An antibody Fv against a Streptomyces DUF3426 protein

The target was the DUF3426 domain-containing protein of Streptomyces shenzhenensis: MGSAVIAALLLNGCADGRAPRPVDSAAATPVEVSGYGTERREGRLVFSAEYTIRNTTRAPVAYKIAFAFLDGDGLASDLKWVSRTVLAGHVDDGTVWIPWEGRQGTGGVAVTEVHQTPL

The starting Fv, numbered sequentially along each chain, was: VH: QVQLVQSGAEVKKPGASVKVSCKASGYTFTDFSIHWVRQAPGQGLEWMGRIVTKVPFTKYAPRLQDRVTMTRDTSTSTVYMELSSLRSEDTAVYYCARVDNINGDYWGQGTTVTVSS VL: DVVMTQSPLSLPVTLGQPASISCKSSQSLVDDEGNLLLNWFQQRPGQSPRRLIYWGSFRDSGVPDRFSGSGSGTDFTLKISRVEAEDVGVYYCMQDLQDTDTFGQGTRLEIK

Predicted starting complex, target first:
């Protein structure tokens, strides 16, 4: 087992560092982008992002998520919305994409909104 | 605790511009968009637009999009709404709001803008 | 633009009696996942607005259970099972189907 793997596990445990959040503060974001780049889908070149939704609650949750595909100046011309229902305690993975036109996505992909509706 | 604190009342002449600020505290500013809503005296609520705080992105009500500009300053956790070419019908209370289905909604105290000649 | 039409615009109610407010949209407020993108707001005299209901029927935290929302597609109803003095104010429906929102005209609830 490599040293980096052991160090990462120890750092994850020590770096957890969970502090109490203020009352009525925003909850930690349940959506993360795990990777992005160009790829081919159904014969088209697209810029895609892979994301993970973690529902740590005890109820099914309907998520409505906005993604911004940023250009080199950090600007987005529109938002790409995704809707997913994730069962209590489940993790859902997905992919969101836009047509590749040479600019949007090169500055990264941001999750700009996460609307959560417990069901 | 979540707070949205707005700048003070303004009196303006027709044709001028007004810029209202909304300072957020008690939460991670970049996790939520801010909405602007106004209410003319004795009238209902009118949605003006939404500003995303994580990246520079705005969406405006079509009736206002040629006169309204919203900006944010993440270093001060503050959003701004500027309305240009003011008319008497722009006299209203202007509210900023943060809305979230889990964490609820929070509204600023309102800013009265009076446009009179 | 999605037009939201409320009725009645004025609603006098006797304390302890039920109240019902209607909201109609010019187009369906159902998204691709079947969610109803309709909210209800309350504005008490002299106060900022407060959301009561989101997604047609879900109560915000701290909203009394005497408030309930229902509806489908283009027709929505806010009900108050027993009106209390603190319920005086103006009630607005609002759609947020996409990136733009619109409010109804408001319904003024009064104790008679």
């Amino acid at each position: 087992m490599g040293s980096a793997v052991i160090a990462a596990l120890l750092l994850n445990g020590c770096a957890d560092g969970r502090a109490p959040r203020p009352v009525d503060s925003a909850a930690a974001t349940p959506v993360e982008v795990s990777g992005y780049g160009t790829e081919r889908r159904e014969g088209r070149l697209v810029f895609s992002a892979e994301y993970t939704i973690r529902n740590t609650t005890r109820a099914p949750v309907a998520y409505k998520i906005a993604f911004a595909f940023l250009d080199g100046d950090g600007l987005a011309s529109d938002l790409k919305w995704v809707s997913r229902t994730v069962l209590a305690g489940h993790v859902d993975d997905g992919t969101v994409w836009i047509p590749w036109e040479g600019r949007q996505g090169t500055g990264g992909v941001a999750v700009t909104e996460v609307h959560q509706t417990p069901l | 605790q979540v707070q949205l604190v707005q700048s003070g009342a303004e009196v303006k002449k027709p044709g001028a511009s007004v810029k209202v600020s909304c300072k957020a505290s008690g939460y991670t500013f970049t996790d939520f968009s801010i909405h602007w809503v106004r209410q003319a005296p004795g009238q209902g609520l009118e949605w003006m637009g939404r500003i995303v705080t994580k990246v520079p992105f705005t969406k405006y009500a079509p009736r206002l999009q040629d006169r309204v500009t919203m900006t944010r300053d993440t270093s001060t956790s503050t959003v701004y709404m500027e309305l240009s070419s003011l008319r008497s019908e722009d006299t209203a209370v202007y509210y900023c709001a943060r809305v979230d289905n889990i964490n609820g909604d929070y509204w600023g105290q309102g800013t009265t803008v009076t446009v009179s000649s | 633009d999605v037009v939201m039409t409320q009725s009645p615009l004025s609603l006098p109610v006797t304390l302890g009696q039920p109240a019902s407010i209607s909201c109609k949209s010019s187009q369906s407020l159902v998204d691709d996942e079947g969610n109803l993108l309709l909210n209800w707001f309350q504005q008490r005299p002299g106060q900022s607005p407060r959301r009561l209901i989101y997604w047609g029927s879900f109560r915000d935290s701290g909203v009394p259970d005497r408030f309930s929302g229902s509806g489908s597609g283009t027709d929505f109803t806010l009900k108050i099972s027993r009106v209390e003095a603190e319920d005086v104010g103006v009630y607005y429906c609002m759609q947020d189907l996409q990136d733009t929102d619109t409010f109804g005209q408001g319904t003024r609830l009064e104790i008679k």

Every structure and binding effect described here was computed, not measured.

With heavy S33T + heavy N101D + light L37V, the predicted association with the target deteriorated sharply. In the baseline, heavy Ser33 and Asn101 hydrogen-bonded to target Glu113 and Thr117 respectively, and light Leu37 lay against target Lys64. Added branching or charge may have disturbed those bonds, but the mutant could not be placed reliably on the target.

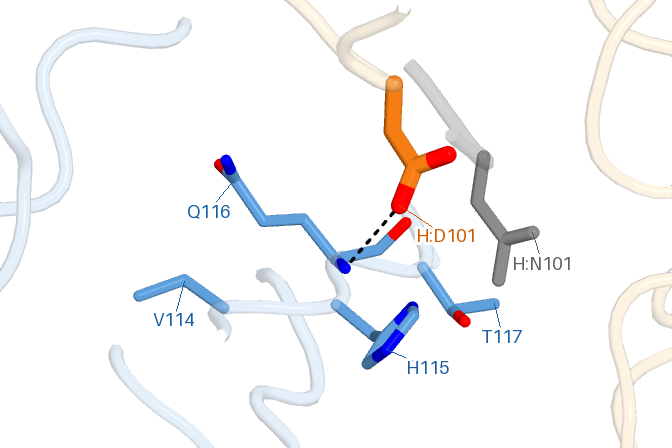
Heavy N101D is shown near target His115 and Thr117, with the old side chain gray, the new one orange and target residues blue. These views use one predicted model apiece and draw its polar contacts as dashes; the text follows the consensus of the predictions, so the two can differ.

Heavy N101Y + light E33T raised a flag for a large predicted affinity loss. A bulky ring replaced the amide bonded to target Thr117, and a shorter side chain replaced the glutamate touching target Ser83. Without a dependable model of the complex, neither could be singled out.

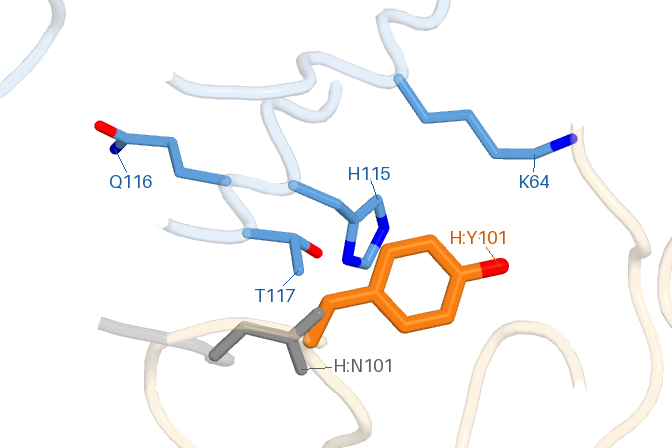
Heavy N101Y is shown with target Lys64, His115, Gln116 and Thr117.

With heavy D100F + light D99Y, computed binding weakened greatly. Heavy Asp100 had only grazed target Val114, while light Asp99 had hydrogen-bonded to target Trp81 near the like charge of target Asp78. Any relief of that repulsion was apparently outweighed, though where the new rings sat remained uncertain.

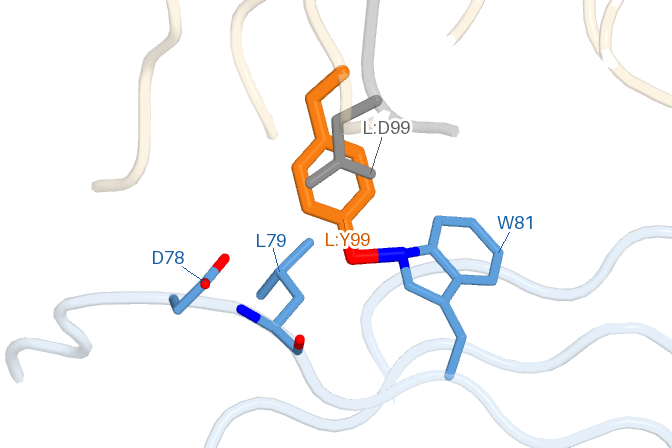
Light D99Y is shown with target Asp78, Leu79 and Trp81.

With heavy Y106W + light D31P, the modelled association deteriorated severely. Heavy Tyr106 had made no lasting target contact and light Asp31 only brushed target Ser83, so contacts explained little. Proline may have distorted light CDR1, but no trustworthy structure emerged.

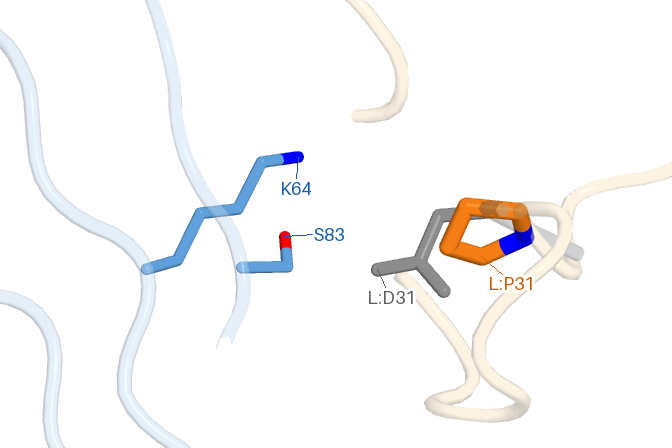
Light D31P, overlaid on the baseline pose, is shown with target Lys64 and Ser83.

Heavy Y27H + heavy N101T was flagged for a steep loss of predicted affinity. Its binding geometry was unresolved, but of the two original residues only heavy Asn101 had steadily engaged the target. Aspartate, tyrosine and threonine there had all accompanied losses, suggesting that the neutral amide suited target Thr117, although none was tested alone.

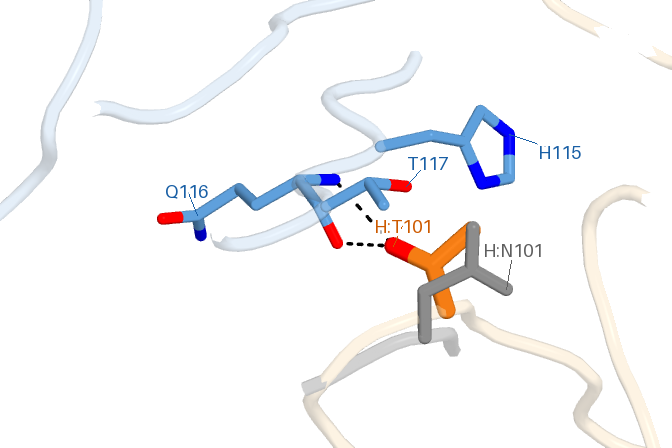
Heavy N101T is shown with target His115, Gln116 and Thr117.

With heavy S33K + heavy N103M + light W55H, predicted binding weakened greatly, leaving no reliable pose. Lysine may have been too long to replace the serine bonded to target Glu113, and histidine offered less surface than tryptophan to target Ala62 and Thr117. Heavy Asn103 had no stable target contact to lose.

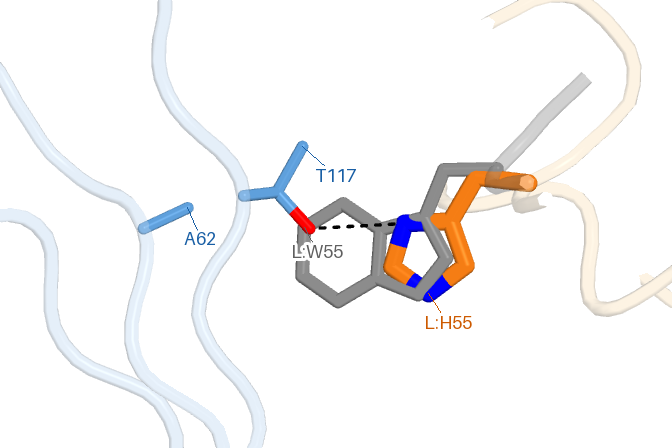
Light W55H is shown with target Ala62 and Thr117.

With heavy P56Q + heavy N103Y, the computed association deteriorated. Heavy Pro56 had rested on target Leu75, a nonpolar partner perhaps less suited to glutamine. The new contacts could not be established, so an effect of the tyrosine remained possible.

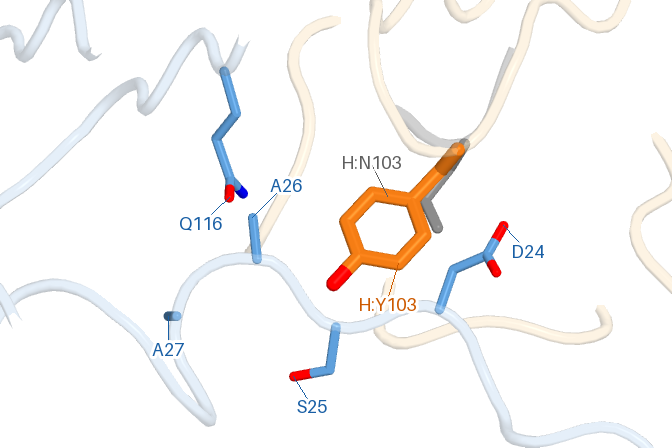
Heavy N103Y is shown with target Asp24 through Ala27 and Gln116.

The flag on heavy Y27W + heavy F57N was a predicted affinity loss. Heavy Phe57 had covered target Asp78 and Leu79, which a small amide would probably do less well. The mutant's placement was uncertain, and the starting design remained the baseline.

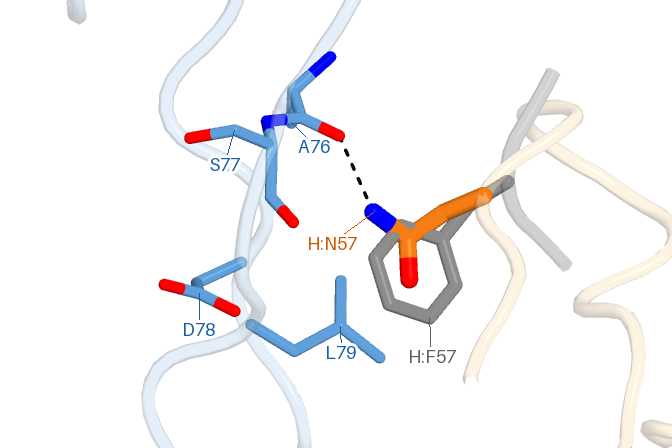
Heavy F57N is shown with target Ala76 through Leu79.

With heavy P56I + heavy R98M + light Y54V, predicted binding improved. Heavy Ile56 kept the contact with target Leu75, light Val54 in the framework scarcely reached target Thr117 where tyrosine had packed, and heavy position 98 made no steady target contact before or after. The pose shifted, and light Glu33 gained a hydrogen bond to the backbone of target Thr85. The benefit may therefore have been indirect. All three substitutions entered the baseline.

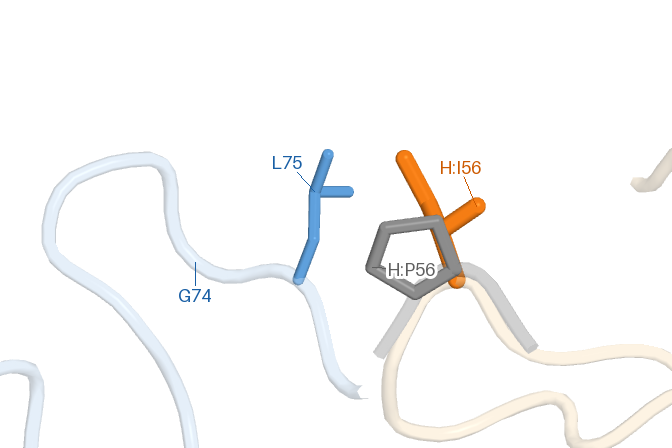
Heavy P56I is shown with target Gly74 and Leu75.

With heavy I56P + heavy I102E, the modelled association improved. The restored proline still met target Leu75. Heavy Ile102 had packed against target Gln116 and Pro118; glutamate kept the Pro118 contact and formed a backbone-to-backbone hydrogen bond with Gln116. This suggested better seating of heavy CDR3 rather than charge pairing. Both substitutions were carried forward.

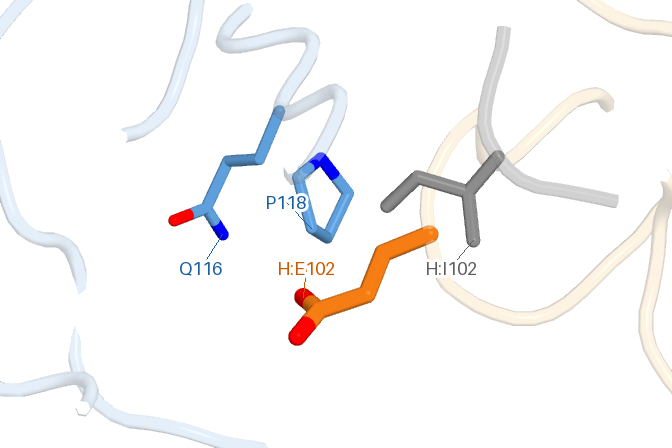
Heavy I102E is shown with target Gln116 and Pro118.

Heavy V52D + light D99Y drew a flag for a large computed affinity loss. Heavy Asp52 kept valine's contact with target Thr112 and added a hydrogen bond, but brought negative charge beside target Glu113, whose salt bridge to heavy Arg50 disappeared. Light Tyr99 removed a like-charge pairing yet only skimmed target Asp78 and Leu79. Disruption around Glu113 was a plausible cause, and the baseline stood.

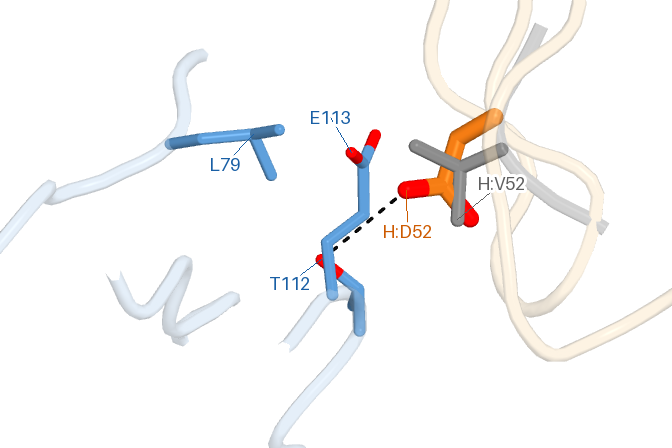
Heavy V52D is shown with target Leu79, Thr112 and Glu113.

With heavy T28D + heavy D31E, predicted binding held about steady. Heavy position 28 still made no persistent target contact, and heavy Glu31 merely grazed target Thr29, Thr112 and Glu113, much as aspartate had grazed Thr112. Both sites seemed peripheral, and neither substitution was kept.

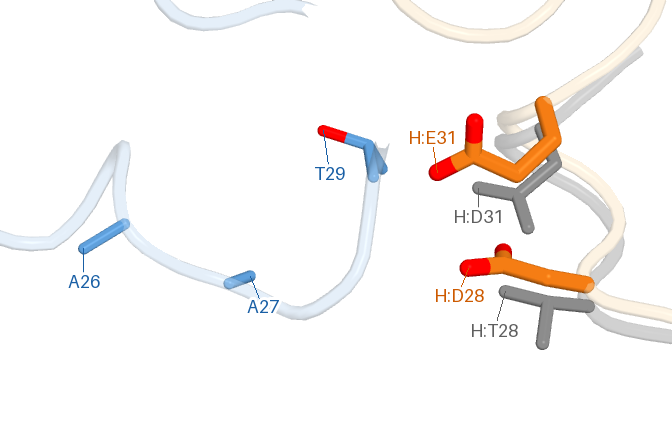
Heavy D31E and T28D are shown with target Ala26, Ala27 and Thr29.

With heavy F57V + light W55Y, the predicted association deteriorated. Heavy Val57 still touched target Ala76, Asp78 and Leu79, while light Tyr55 retained target Ala62 and Thr117 but lost tryptophan's contact with Lys64. Despite some new contacts elsewhere, heavy Arg50 lost its salt bridge and heavy Pro56 left target Leu75. The smaller side chains may have loosened the fit, and the baseline was unchanged.

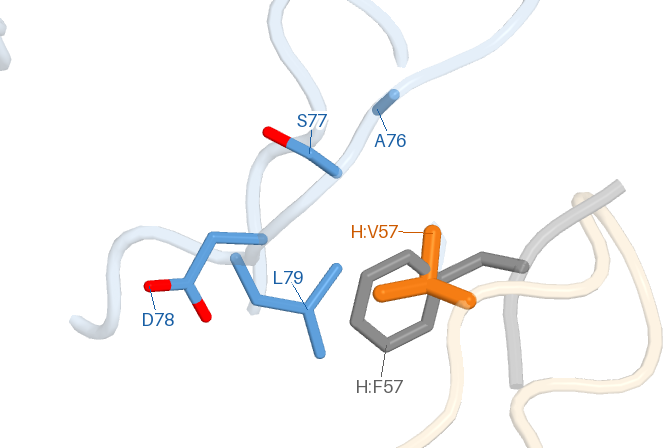
Heavy F57V is shown with target Ala76 through Leu79.

The flag on light V54Y + light D99F was a predicted affinity gain. Restored light Tyr54 again lay against target Thr117. Light Phe99 removed the charge near target Asp78 and settled against Ala66, Leu79, Lys80 and Trp81, a patch whose nonpolar surface plausibly suited the ring. Heavy Phe32 gained contact with target His115, although hydrogen bonds to the backbones of target Val111 and Thr85 were lost. Tyrosine at light position 99 had accompanied losses, but alongside different substitutions, so its hydroxyl could not be blamed. Both substitutions were kept.

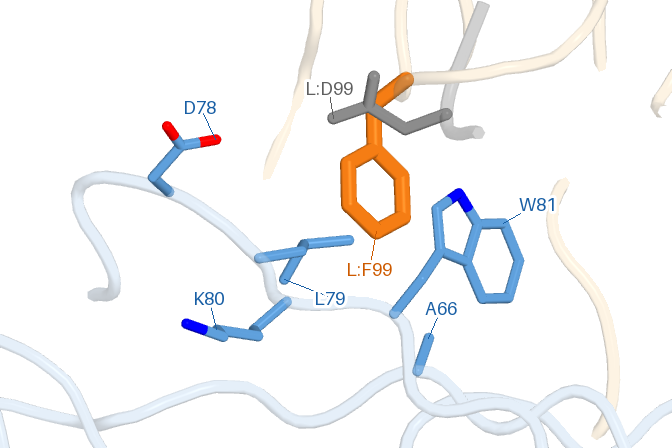
Light D99F is shown with target Ala66 and Asp78 through Trp81.

This mutant was the best overall, with far better predicted binding than the start and a confidently modelled interface. Its net changes were heavy R98M + heavy I102E + light D99F: VH: QVQLVQSGAEVKKPGASVKVSCKASGYTFTDFSIHWVRQAPGQGLEWMGRIVTKVPFTKYAPRLQDRVTMTRDTSTSTVYMELSSLRSEDTAVYYCAMVDNENGDYWGQGTTVTVSS VL: DVVMTQSPLSLPVTLGQPASISCKSSQSLVDDEGNLLLNWFQQRPGQSPRRLIYWGSFRDSGVPDRFSGSGSGTDFTLKISRVEAEDVGVYYCMQDLQFTDTFGQGTRLEIK

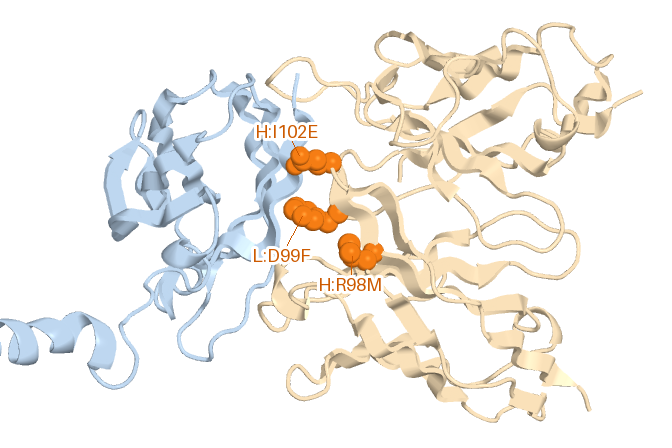
The final complex is shown with the target pale blue, the binder pale orange and side chains differing from the start as orange spheres.

Although no substitution was tested alone, the predictions favored polar partners along the target's C-terminal strand: heavy Ser33 and Arg50 for Glu113, heavy Asn101 for Thr117, and the backbone of heavy Glu102 for Gln116. Around these they favored aromatic packing, with light Tyr54, Trp55 and Phe58 at target Thr117, heavy Phe57 across target Ala76 through Leu79, and light Phe99 beside target Leu79 and Trp81. Nonpolar proline or isoleucine at heavy position 56 suited target Leu75. The predictions argued against acidic side chains at heavy position 52 and light position 99, near target Glu113 and Asp78, against replacing heavy Ser33 or Asn101, and against shrinking heavy Phe57 or light Trp55.